The starting design is a 118-residue nanobody that sits against the strands of a DUF3221 domain-containing protein from Bacillales, using all three CDRs and part of its framework. All structures and binding outcomes here are computed, and none has been measured.

Target: MIENKKSKGINKRKIALVGFILLSTVIFLYKYNVKTSYFGVIEVKDLKQVNKEYIVTVEGDFGEKKSVFNQDDYLQIVEDEETREGNITEIWNRLSENKSFHVLLNSYDNRNQFKLEKVYID

Starting design: EVQLLESGGGEVQPGGSLRLSCAASGFTISDYYMHWYRQAPGKQREWVSTILPRGEIIYAESVKGRFTISRDNAKNTLYLQMSSLRAEDTAVYYCARTNYRSPKDPVWGQGTLVTVKP

Here is the predicted structure of the unmutated complex.
């Protein structure tokens, strides 16, 4: 008697909670992936390899930022206006300190990530 | 003297279209990276689109499918065809030149104002 009403009320609360979690997750994932893309010139300030990580420190009008690549990470490499996907190791020796490059870069402010997406190599 | 002169800005209703022009003098635009940027009041300058010397075209995600960059090399003029305009497109639009050999030496135009109003 009273159990059926209470059980039905508990089920509605569980359904509402699941709906709230799903909506909150969708909102979080949307905000997590918000990015601002910049095309511009950067100067390479530092190149560092630590274990499996390749760390490129760059400076542009946004200040100094680090982009981290693992051996399985790819970026777009543009040579003579031909774009290909490649590993950072393919151009590591060409990213000399104090050299400048045109780049397309993404800032994912909501997850504190900065990533070189495309590097133009001449 | 190297100069860039933008024109074609104005007021337009949402969903409308405008064509911006950037007349270049003192250099050949097909030899350089040519760009459109915009700056809304109180915001940082935002990259919009780029055309490379051999014709590669790149767009910011926010304008892809709505804006078209092009150039007329005979007139030495860069264009930005804007369609499906939205309120967030309201900004001063700038034309810019960079060189892959001297990327730190941009040349900027003075800008042209685009206002999207109902």

With each chain numbered sequentially, binder residues Y33, H35, W47, T50 and I58 surround target F39. CDR2 also reaches target E81, K118 and Y120, while CDR3 meets target V41, E43, S100, H102 and D122. Each trial mutates the best design so far, called the parent.

## Trial 1: positions 33 and 103

Y to I at position 33 accompanies P to F at position 103. The tyrosine rests against target F39 and H102, the proline against target V41 and S100. This variant is predicted to bind worse than the starting design. It has no reliable pose, and either mutation could be responsible.

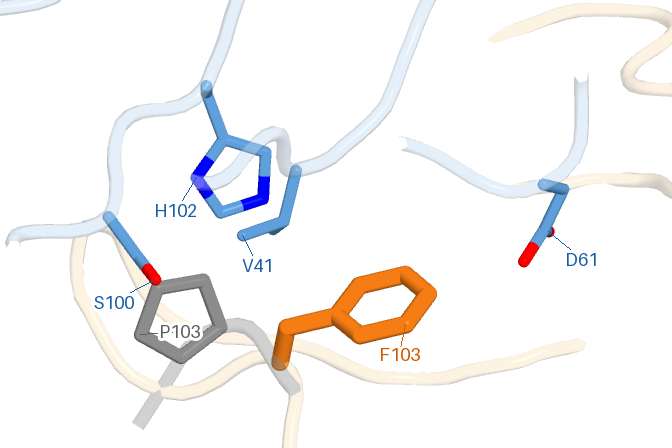
P to F at position 103 is shown with the old side chain gray, the new one orange, and target V41, D61, S100 and H102 blue. Dashes in these pictures mark polar contacts in a single prediction; the discussion ignores those that don't recur across predictions.

## Trial 2: position 54

R to E at position 54 replaces an arginine that touches target E81 and hydrogen-bonds to it through the binder backbone. Put simply, the binder is predicted to stick more tightly, and it becomes the parent. The glutamate lies beside target E81, and neighbouring like charges do not explain the gain. A shifted pose may contribute, adding a backbone hydrogen bond between binder W47 and target S37 and bringing binder Y100 onto target V41.

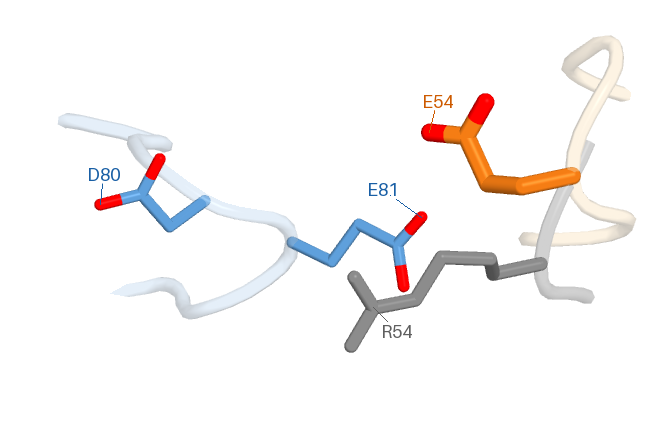
R to E at position 54 appears with target D80 and E81.

## Trial 3: position 58

I to F at position 58 enlarges a side chain touching target F39. The variant is expected to fall short of the parent. The ring also reaches target L104, but the pose moves and framework hydrogen bonds to target S37 and F39 disappear, perhaps outweighing the added packing in this parent.

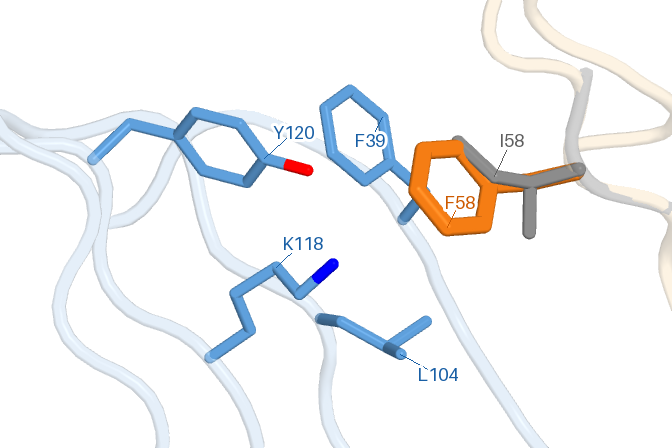
I to F at position 58 appears with target F39, L104, K118 and Y120, the old binder overlaid on the new pose.

## Trial 4: positions 54, 58, 98 and 106

The mutations are E to H at position 54, I to D at 58, T to H at 98 and P to Y at 106. The old residues respectively touch target E81, touch F39, hydrogen-bond to H102 and graze D61. With these in place, the modelled binder greatly underperforms the parent. Binder D58 trades target F39 for L104 and a salt bridge with K118, while binder H98 touches target H102 without the hydrogen bond. Charge beside the hydrophobic patch may be costly.

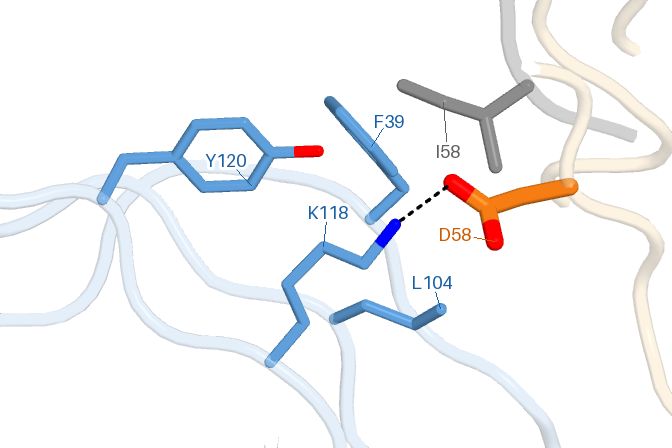
I to D at position 58 is drawn with target F39, L104, K118 and Y120.

## Trial 5: position 53

P to T at position 53 replaces a proline lacking any steady target contact. The predicted interface is weaker. Threonine hydrogen-bonds to target E81, but the pose shifts, and losing the bond to target S37 and binder Y100's contact with target V41 may offset that gain.

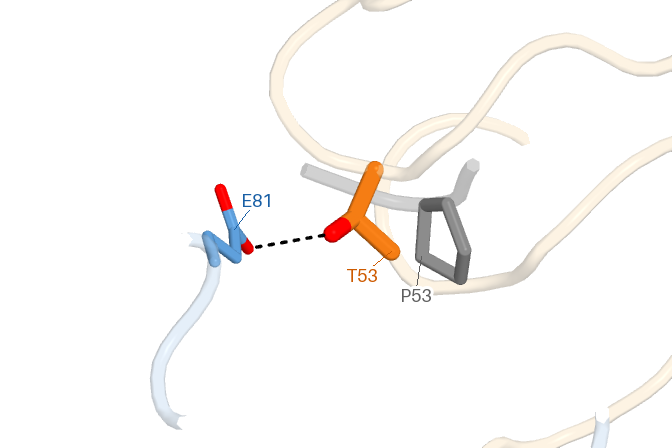
P to T at position 53 appears with target E81.

## Trial 6: positions 58 and 98 to 100

This trial combines I to D at position 58, T to S at 98, N to S at 99 and Y to R at 100. Together, the old residues meet target F39, V41, F101, H102 and D122. The binder is predicted to stick far less tightly. No dependable pose emerges to show why.

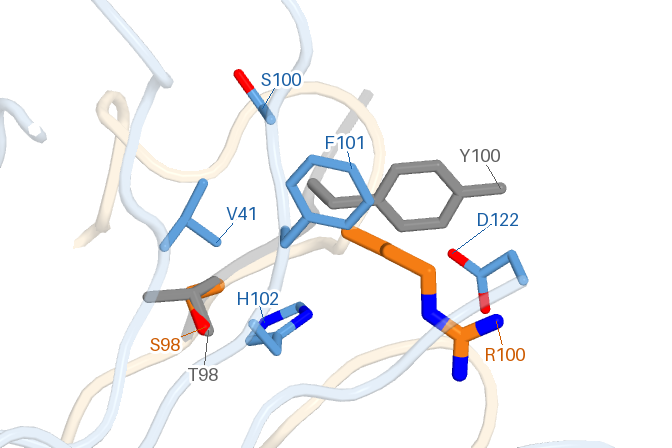
Y to R at position 100 and T to S at 98 are overlaid on the parent's pose with target V41, H102 and D122.

## Trial 7: position 56

E to Q at position 56 neutralises a residue salt-bridged to target K118. The variant is expected to roughly equal the parent, which is retained. Glutamine only brushes target T83 and Y120, suggesting that the salt bridge contributes little.

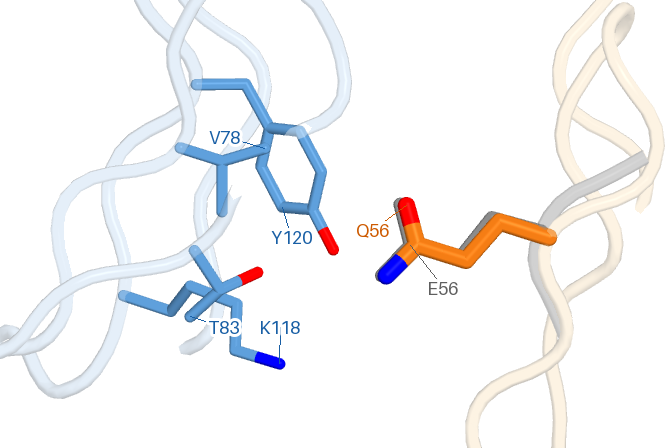
E to Q at position 56 is drawn with target T83, K118 and Y120.

## Trial 8: positions 33 and 50

Y to N at position 33 joins T to F at position 50. Both old residues touch target F39, and the tyrosine also meets target H102. The modelled binder greatly underperforms the parent and cannot be placed reliably. Removing one ring and adding another may spoil the fit around target F39.

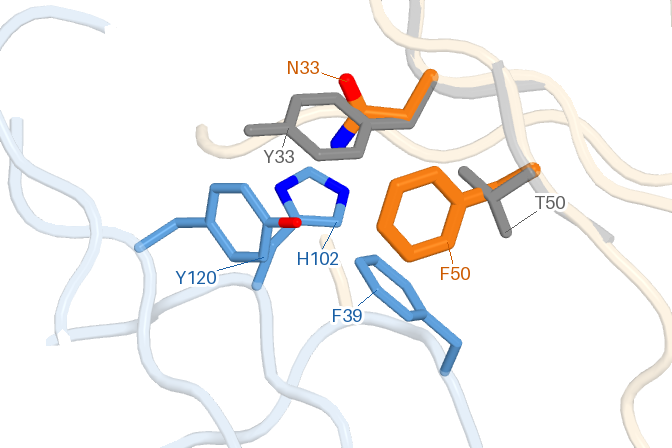
Y to N at position 33 and T to F at 50 are overlaid on the parent's pose with target F39, H102 and Y120.

## Trial 9: positions 32, 54, 58 and 100

The mutations are Y to A at position 32, E to G at 54, I to D at 58 and Y to R at 100. Binder Y32 has no steady partner, while the others touch target E81, F39, V41, F101 and D122. Predicted binding is far worse. The pose is uncertain, though aspartate at 58 is again a suspect.

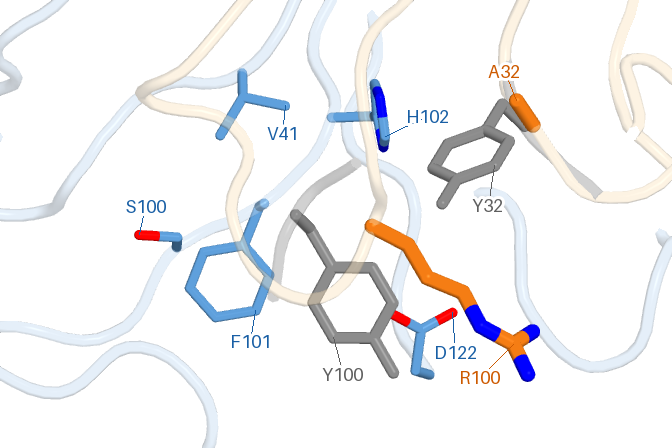
Y to R at position 100 and Y to A at 32 are overlaid on the parent's pose with target V41, F101 and D122.

## Trial 10: positions 52, 58, 100 and 106

L to D at position 52 accompanies I to L at 58, Y to F at 100 and P to G at 106. Binder L52 rests on target Y120, and the others meet target F39, V41, F101, D122 and, faintly, D61. The binder is predicted to hold far less tightly. No trustworthy pose results, but charging a hydrophobic contact at 52 is one plausible cause.

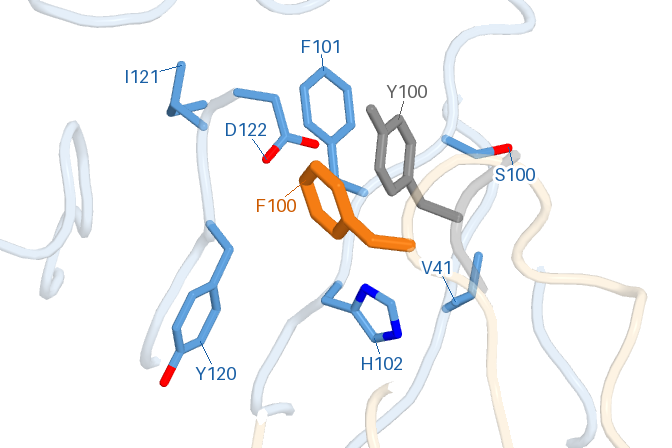
Y to F at position 100 is overlaid on the parent's pose with target V41, F101 and D122.

## Trial 11: positions 33, 56, 99 and 104

This trial makes Y to F at position 33, E to L at 56, N to S at 99 and K to Y at 104. The tyrosine touches target F39 and H102, the asparagine grazes target V41 and H102, and the charged residues pair with target K118 and E43. The variant is expected to fall far short of the parent. Its placement is unresolved, leaving the cause open.

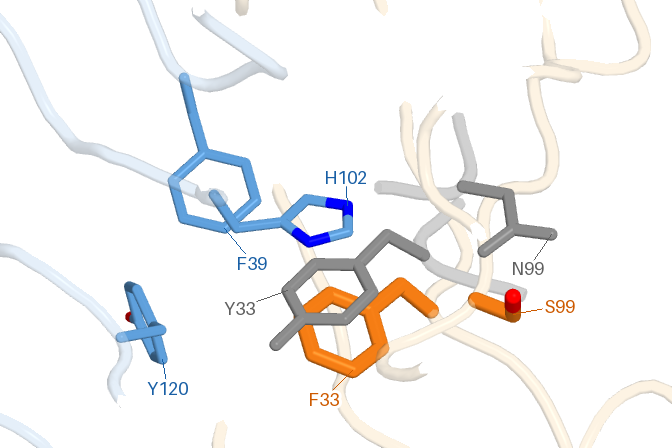
Y to F at position 33 and N to S at 99 appear with target F39, H102 and Y120.

## Trial 12: position 100

Y to G at position 100 removes a ring lying against target V41, F101 and D122. With glycine in place, the binder is predicted to underperform the parent. Glycine merely skims target H102, so lost contact and a more flexible loop are likely reasons.

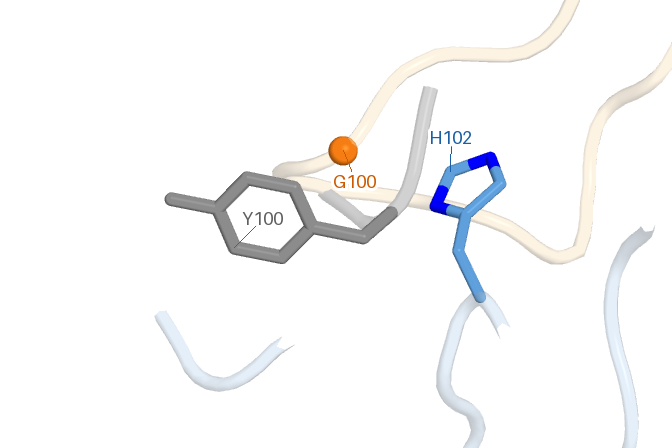
Y to G at position 100 appears with target H102, the old binder overlaid on the new pose.

## Trial 13: positions 56, 99, 103 and 106

The mutations are E to Y at position 56, N to M at 99, P to Y at 103 and P to L at 106. Binder E56 pairs with target K118, binder P103 touches target S100, and the others graze target V41, H102 and D61. Computed binding is far worse, with no reliable pose. Replacing two prolines may disturb the shape of CDR3.

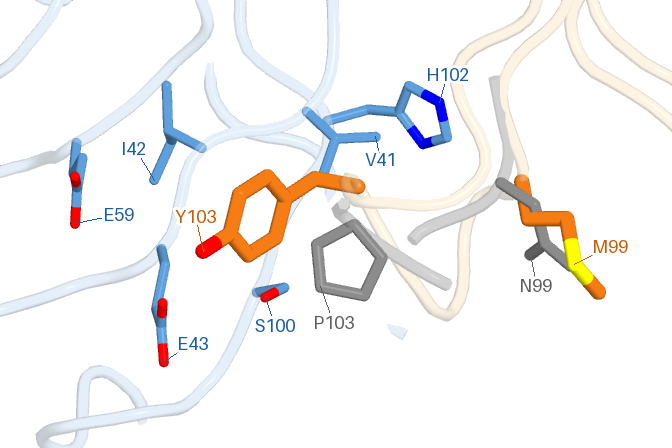
P to Y at position 103 and N to M at 99 are overlaid on the parent's pose with target V41, S100 and H102.

## Trial 14: positions 54, 58, 100 and 106

E to R at position 54 joins I to F at 58, Y to R at 100 and P to W at 106. The old residues touch target E81, F39, V41, F101 and D122, and graze D61. The binder is predicted to stick more tightly, and all four mutations pass to the new parent. In a shifted pose, binder R54 and R100 form salt bridges with target E81 and D122 respectively. Binder F58 spans target F39 and L104, and binder W106 reaches target V41. Complementary charge and broader packing probably help, though no mutation can be credited individually. Phenylalanine at 58 loses on its own, so context appears to matter.

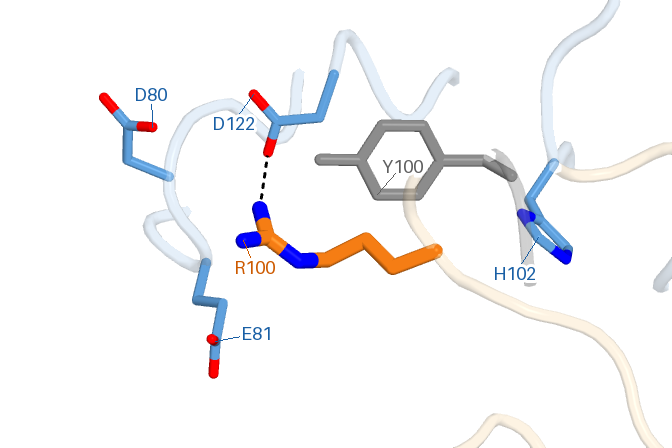
Y to R at position 100 appears with target D80, E81, H102 and D122, the old binder overlaid on the new pose.

## Trial 15: positions 33 and 50

Y to T at position 33 and T to F at position 50 alter two neighbours of target F39, the first also touching target H102. The variant is expected to fall far short of the parent. It lacks a dependable pose, again suggesting that the fit around target F39 is easily disrupted.

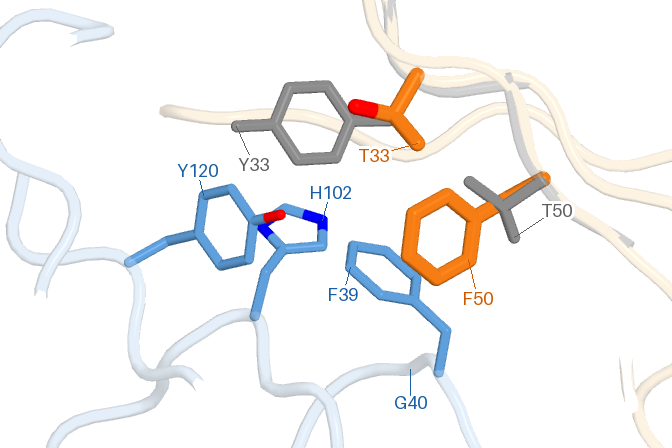
Y to T at position 33 and T to F at 50 are overlaid on the parent's pose with target F39, H102 and Y120.

## Trial 16: positions 53 and 104

P to T at position 53 accompanies K to H at position 104. The proline has no steady partner, and the lysine touches target S100. With both in place, the modelled binder outperforms the parent and replaces it. Threonine hydrogen-bonds to target E81, which binder R100 now also touches, while histidine makes no lasting contact. The new bond may help, but threonine alone loses in an earlier parent, so the gain could depend on the histidine or the intervening mutations.

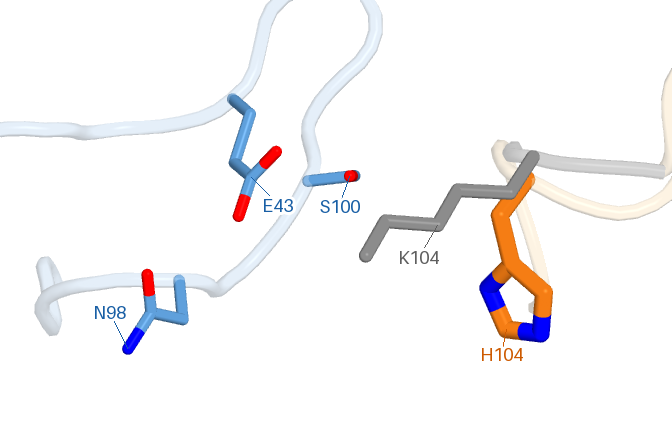
K to H at position 104 is drawn with target E43, N98 and S100.

The trial 16 variant ranks best overall, with a confidently modelled interface and far better predicted binding than the start.

Final design: EVQLLESGGGEVQPGGSLRLSCAASGFTISDYYMHWYRQAPGKQREWVSTILTRGEIFYAESVKGRFTISRDNAKNTLYLQMSSLRAEDTAVYYCARTNRRSPHDWVWGQGTLVTVKP

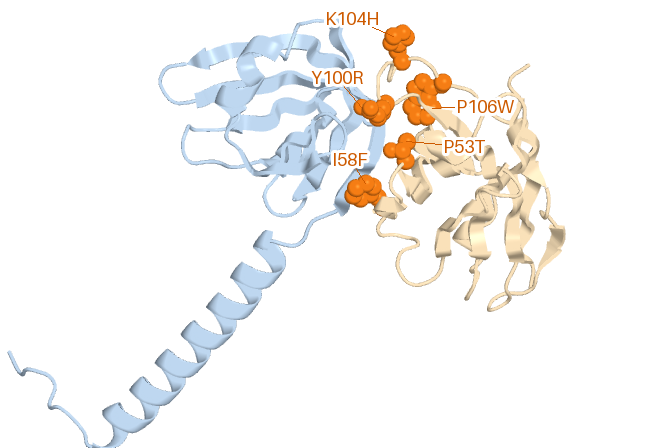
The final complex shows the target in pale blue, the binder in pale orange and side chains differing from the start as orange spheres.

The predictions favor enclosing target F39 with binder Y33, H35, W47, T50, L52 and a hydrophobic residue at 58. In CDR3 they favor keeping T98 hydrogen-bonded to target H102, with proline at 103 and tryptophan at 106 covering target V41. Acidic target E81 and D122 are best met by arginines at 54 and 100 and a hydroxyl at 53, although these gains appear only in combinations. The charge at binder position 56 seems dispensable.

Glycine at binder position 100 is disfavored. So, on the less direct evidence of combined mutations, are aspartate at 52 or 58, a bulky ring at 50 or 103, and replacement of binder Y33.